Recognition of the streptococcal protein Sez_1569 by a nanobody

A surface that mixes aromatic rings with charged groups poses a particular problem: a binder must cover the rings without stripping water from charges it cannot pair. The site considered here, on the UPF0398 protein Sez_1569 of Streptococcus equi subsp. zooepidemicus, was of this kind, with phenylalanines and a tyrosine spread over helices and loops among arginines and glutamates. All structures and binding outcomes described here were computed predictions, and none was measured experimentally.

The target sequence was: MTAILVTGYRSFELGIFSEKDKRVAIIKKAIKRDLIAYLEEGVDWFIFTGNLGFEQWALEVANDLKKTYPLKTATIFAFETHGSTWNDRNQQHLQQFRATDFVKYSYPSYESPKQLKSYHHFLIHNTDGAYLFYDSEHETRLSYLVAAMKEQPCYPLSFLNFERLNDIADE

The starting nanobody (VHH) sequence was: QLQLVESGGGLVQAGGSLRLSCTASGSGEVTGWFRQGPGKEREFVASILRRSGVTYYVDSVKGRFTISRDNAKNTLYLQMNSLKSEDTAVYYCAAVVDTPVNVEMHWGKGTRVTVSS

Co-folded model of the target and the binder:
Amino acid sequence: MTAILVTGYRSFELGIFSEKDKRVAIIKKAIKRDLIAYLEEGVDWFIFTGNLGFEQWALEVANDLKKTYPLKTATIFAFETHGSTWNDRNQQHLQQFRATDFVKYSYPSYESPKQLKSYHHFLIHNTDGAYLFYDSEHETRLSYLVAAMKEQPCYPLSFLNFERLNDIADE
Amino acid sequence: QLQLVESGGGLVQAGGSLRLSCTASGSGEVTGWFRQGPGKEREFVASILRRSGVTYYVDSVKGRFTISRDNAKNTLYLQMNSLKSEDTAVYYCAAVVDTPVNVEMHWGKGTRVTVSS
């Protein structure tokens, strides 16, 4: 059907180290508005990669929306070893990704950068567009995936940015 | 190889000031400060985004502590003013090592801050 890849900044890239950080509520409010807009356009799948931060908050919002909308969630991990060294709290969050309606592991473990390139290609080819929390003025490793998305003809990209979050915080 | 060197701790009277510093060498990004008081869990204190300079503080230190970064020296600072006895703790600088397969948080050995009445 129609699937949107949902990814963005990890929590440490935002300087967010506590679940009680007031910025989290503002970010989740933006996510809720944007996911509802997708659902009203006929999107029925949200696809994650299993990262803490934006994706974690987006999955929490998606799970709440399941009470009202017929949506499905999927997590496509790059590696079976994803998160294997995380502390107990972060392992609990990882279990939410492992409990999505569909779970796939692309590779057993990291062996070369070619795996990450193939993984990005797979994500783009198996989704109908992407929703990202990313700003070109705050570049991270996510820039590689964003560049690959921009090279794909007719692949819709939608960005949540800091300006929008500031507007929401002022409401 | 990431190395974190913290300094600036010490004994100070309530109402006083201290300036902590943390210098990182090797690969990794210093991101913020944590602290651990006697018999307590390690808690977040402050963070700063490298590029934007946006800062965040735990509520108990807002208006009293200021985090800053000197990119030329690869150094993170915490200016602590109007110190209170409840600020007594070991203060840790935190850095993140981000690889294609893992994200790990590292702390330094810590620097002790003791606030006396």

Residues were numbered sequentially along each chain, without an antibody numbering scheme. Each design was made from, and compared with, the best one so far, called the template.

In the starting complex, binder framework residues F34 and F44, together with M105, lay against target F17. The binder's third hypervariable loop (CDR3) placed V96 and V103 on target F12, P100 on Y110, and V101 on F79 and Y110. Its D98 formed salt bridges with target R10 and R141, and its N102 made a hydrogen bond to T85.

The first design, V54R/D98E/N102T, left predicted binding unchanged. Binder V54 had lacked a regular partner, whereas arginine paired with target E137 and lay against F162. Binder E98 kept the salt bridges of the aspartate, but T102 gave up the hydrogen bond to target T85 and only grazed T85 and W86. Gains and losses may have cancelled, and the starting sequence remained the template.

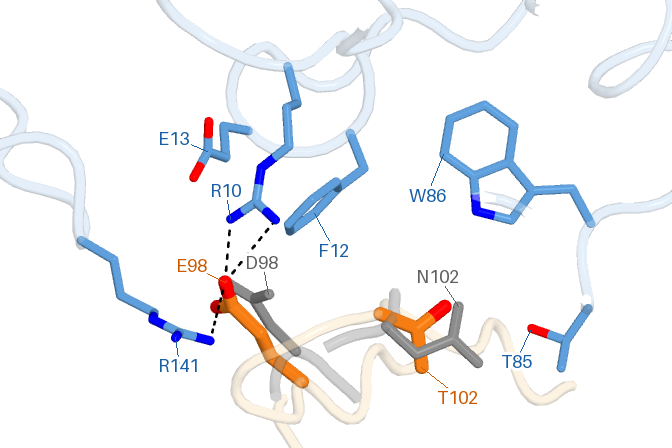
D98E and N102T, with old side chains in gray, new ones in orange, and target R10, F12, E13, T85, W86 and R141 in blue. Only one of the repeated predictions is pictured each time, with dashes for its possible hydrogen bonds; the text counts only contacts that most of the models share.

V54I alone was predicted to be tolerated, without benefit. Neither valine nor isoleucine made lasting contact with the target, so the added carbon apparently had nothing to cover. The mutation was set aside.

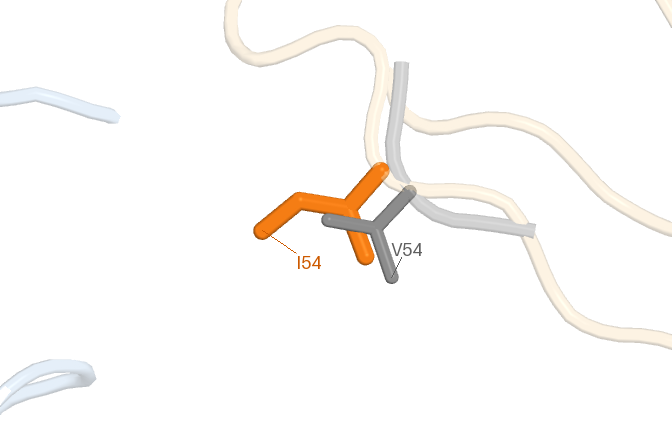
V54I, with no target residue near enough to be drawn.

With D98E alone, predicted affinity stayed about level. The longer side chain still paired with target R10 and R141 and still sat near the like charge of E13, although it now rested on R141 instead of F12. The flexible arginines seemed able to accommodate a carboxylate at either reach. The template kept its aspartate.

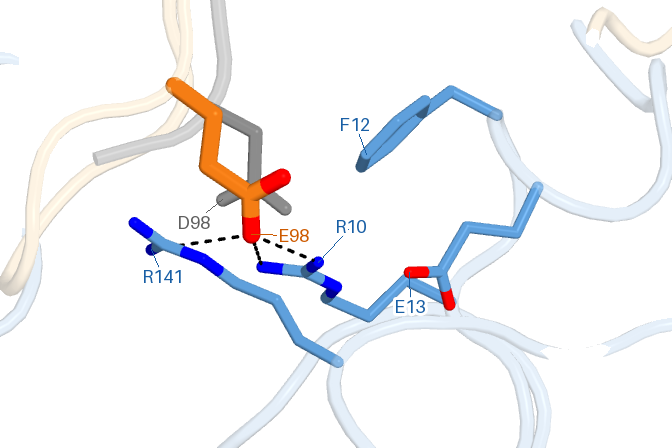
D98E among target R10, F12, E13 and R141.

V96L was predicted to improve binding greatly. Like valine, leucine at this position near the start of CDR3 lay against target F12, but neighbouring contacts shifted. Binder V101 gained a main-chain hydrogen bond with target G83, P100 reached target L116, and L49 moved from target L14 to E13. Binder D98 left F12, and S47 lost its hydrogen bond to target G15. The larger side chain probably filled the space over the ring better and reseated the loop. This design became the template.

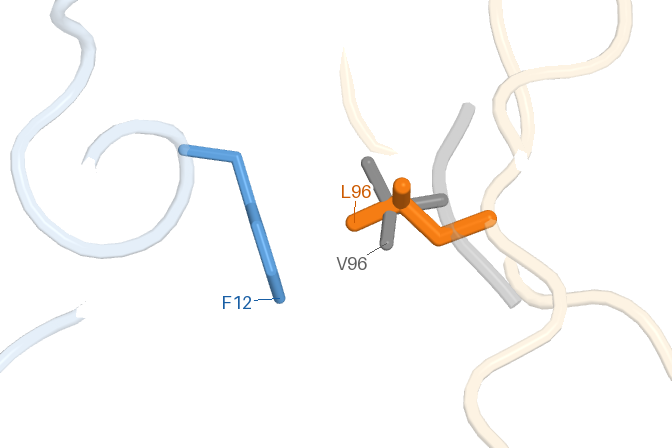
V96L beside target F12.

The predicted effect of P100V was negative. Valine preserved the proline's contacts with target Y110 and L116 and added F79, so lost packing was no explanation. Proline restricts the backbone, and that restraint may have helped CDR3 hold its shape. It was retained.

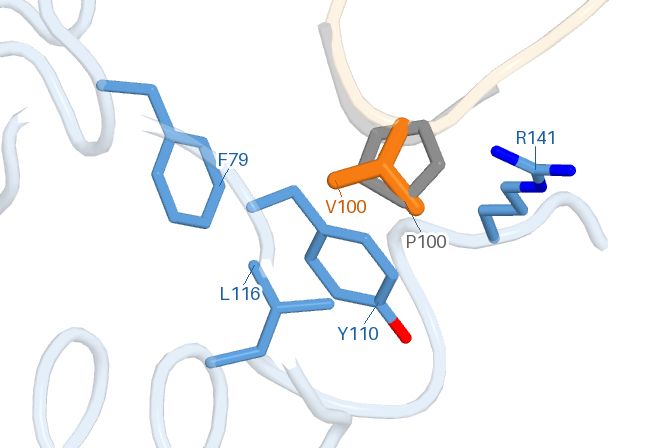
P100V with target F79, Y110, L116 and R141.

With E29Y, in the binder's first hypervariable loop (CDR1), predicted affinity fell sharply. The glutamate had no consistent target partner, and the mutant could not be placed reliably on the target, so the contacts offered no reason for the loss. The template stood.

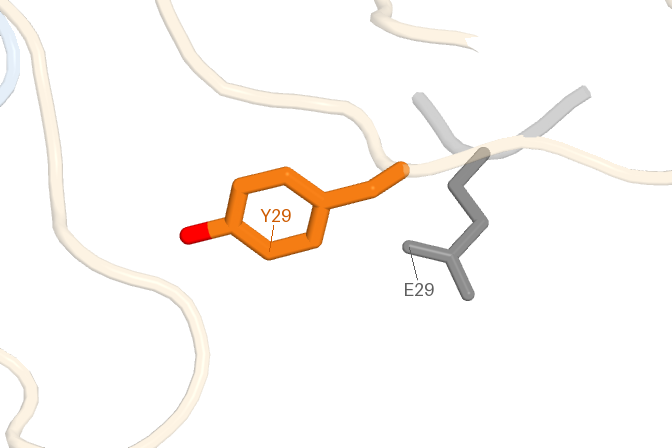
E29Y, with no target residue within drawing range.

E29Y/V54I/V101T was predicted to be severely damaging. In the template, binder V54 touched target H138, while V101 covered target F79 and bonded through its backbone to G83. The mutant's position was too uncertain to show what became of these contacts. Because E29Y had been harmful alone, the part played by the other mutations could not be judged, and the design was dropped.

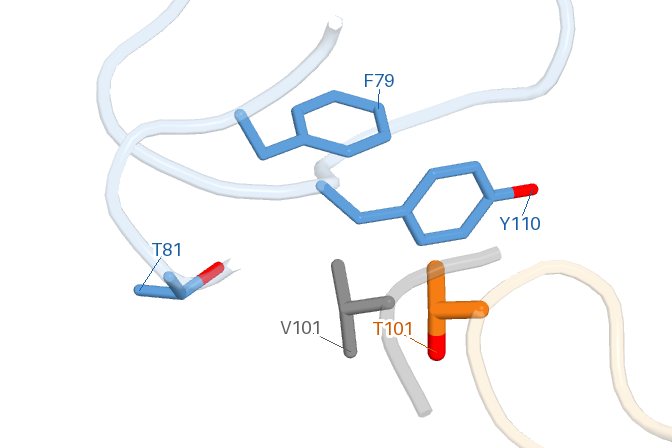
V101T, from E29Y/V54I/V101T, with target F79, T81 and Y110.

For E29Y/L96I/V101T, predicted binding was also much reduced. Binder Y29 only brushed target F12, and I96 lay against that ring as leucine had. Binder T101 touched target F79 and Y110 but lacked the main-chain bond to G83, and Y56 came away from target L14 and G15. A hydroxyl among aromatic rings may have been costly, but no single mutation could be blamed. None was adopted from this design.

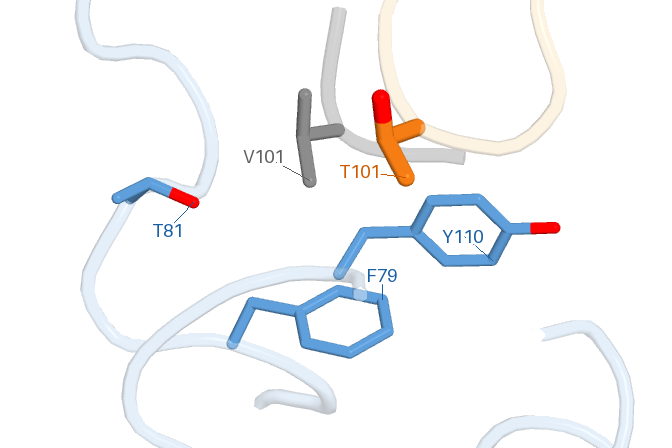
V101T, from E29Y/L96I/V101T, near target F79, T81 and Y110.

R50V/L96I/V103T had an essentially neutral predicted effect. Binder position 50 engaged the target with neither side chain, and I96 stayed on target F12. Binder T103 also remained on F12 while forming a hydrogen bond to target R10, which may have repaid the cost of taking its hydroxyl out of water. The template was not replaced.

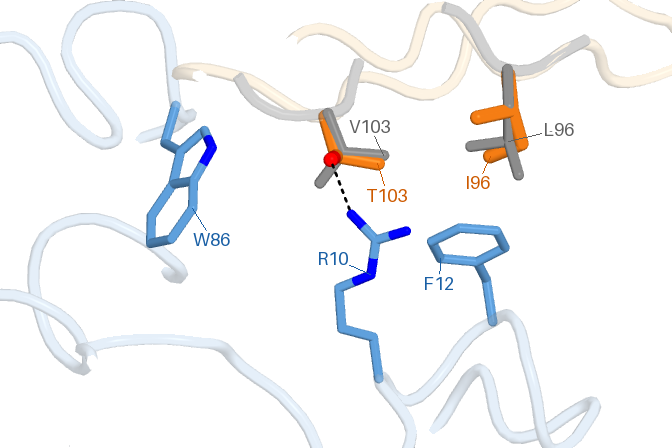
V103T and L96I with target R10, F12 and W86.

E29Y/R50V/V54I was predicted to be advantageous. The contacts changed little: binder Y29 skimmed target F12, V50 had no regular partner, I54 took over the valine's contact with target H138, and S47 came to rest on target F17. They did not explain why E29Y was now acceptable. R50V had been absent from the earlier tyrosine designs, so removing the arginine may have helped accommodate the ring, but its contribution was not isolated. All three mutations joined V96L in the template.

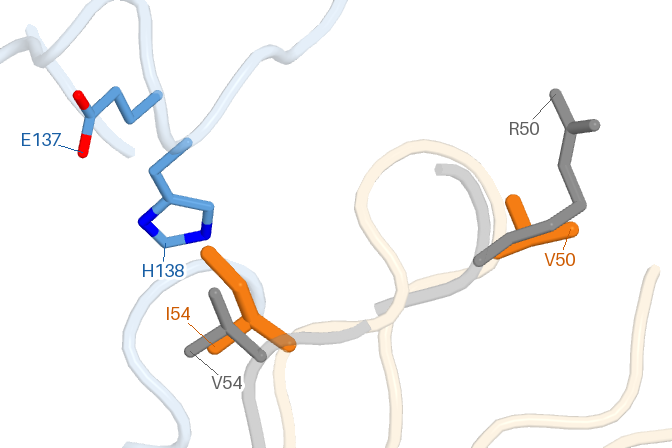
V54I and R50V with target E137 and H138.

On this template, V101T alone was predicted to impair binding severely. Valine had covered target F79 and made the main-chain bond to G83, whereas threonine yielded no dependable arrangement of the complex. The side chains are nearly the same shape, which suggested that exchanging a methyl for a hydroxyl was itself the problem at this nonpolar patch. Valine stayed.

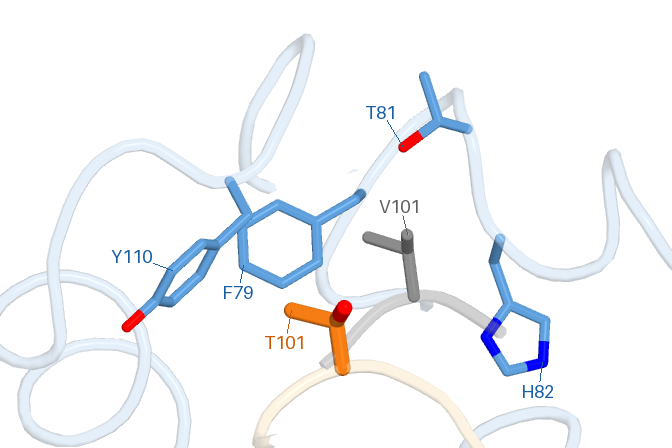
V101T with target F79, T81, H82 and Y110.

Predicted binding was unchanged by E104T. The binder's glutamate had touched target T85 and accepted a hydrogen bond from it; threonine lost the bond but lay against T85 and W86. The bond was evidently dispensable, or the new packing offset its loss. The mutation was not carried forward.

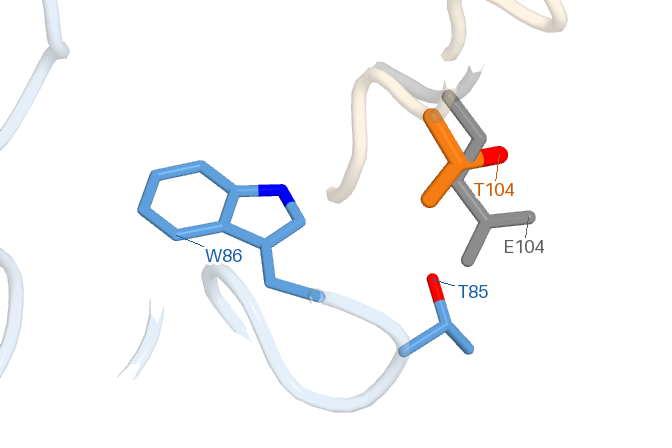
E104T beside target T85 and W86.

With G28A, predicted affinity rose markedly. Neither glycine nor alanine held a contact with the target, but the adjacent binder Y29 now settled against target F12 and E13 and formed a hydrogen bond to E13. Meanwhile, the backbone of binder T99 lost a hydrogen bond to target R141. Alanine permits fewer backbone conformations than glycine and may have steadied CDR1 in a shape that presented the tyrosine. This design became the template.

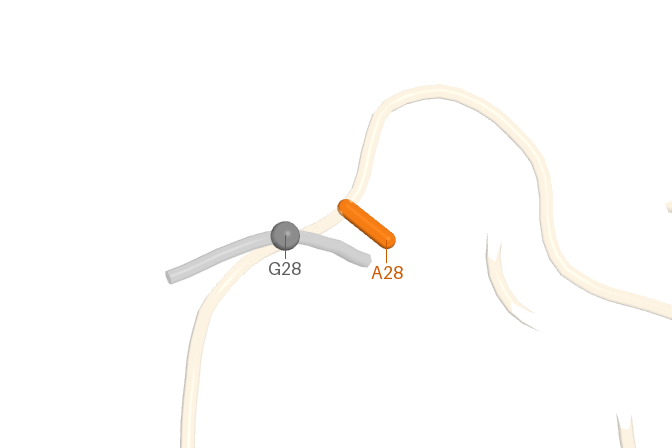
G28A, with no target residue close enough to appear.

I54V/L96I/E104I was predicted to be tolerated, with no net gain. Binder V54 still met target H138, I96 touched target F17 as well as F12, and I104 traded the hydrogen bond to target T85 for a glancing contact. These positions appeared to allow some latitude, although compensation among them was possible. The template was kept.

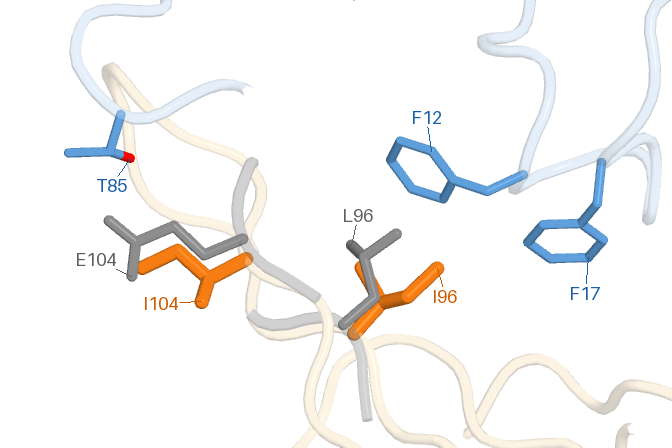
L96I and E104I with target F12, F17 and T85.

The best design overall was G28A/E29Y/R50V/V54I/V96L, with a confidently modelled interface and predicted binding far better than at the start. Its sequence was: QLQLVESGGGLVQAGGSLRLSCTASGSAYVTGWFRQGPGKEREFVASILVRSGITYYVDSVKGRFTISRDNAKNTLYLQMNSLKSEDTAVYYCAALVDTPVNVEMHWGKGTRVTVSS

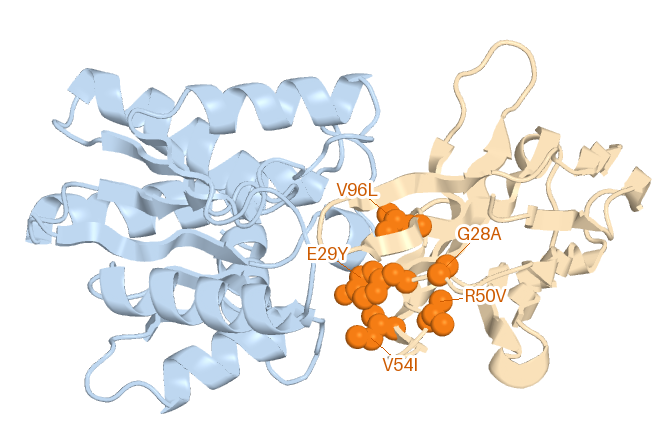
The final complex, with the target in pale blue, the binder in pale orange, and side chains that differ from the start as orange spheres.

Taken together, the predictions favored nonpolar cover for the target's aromatic rings. Target F12 was best served by an aliphatic residue larger than valine at binder position 96, with leucine giving the gain and isoleucine tolerated in some combinations. Position 103 beside it accepted valine or, in combination, threonine. Target F79 and Y110 called for valine at binder position 101 and proline at 100. Binder F34, F44 and M105 covered target F17, and Y56 lay over target L14 and G15, though none of these was varied.

Among the polar contacts, either acidic residue at binder position 98 paired with target R10 and R141, and binder N102 formed hydrogen bonds to target S84 and T85. Positions 54 and 104 were comparatively permissive. Tyrosine at 29 was favored only in company with R50V and V54I, and most with alanine at 28. The changes that the predictions argued against were threonine at 101, valine in place of the proline at 100, and tyrosine at 29 without its accompanying mutations.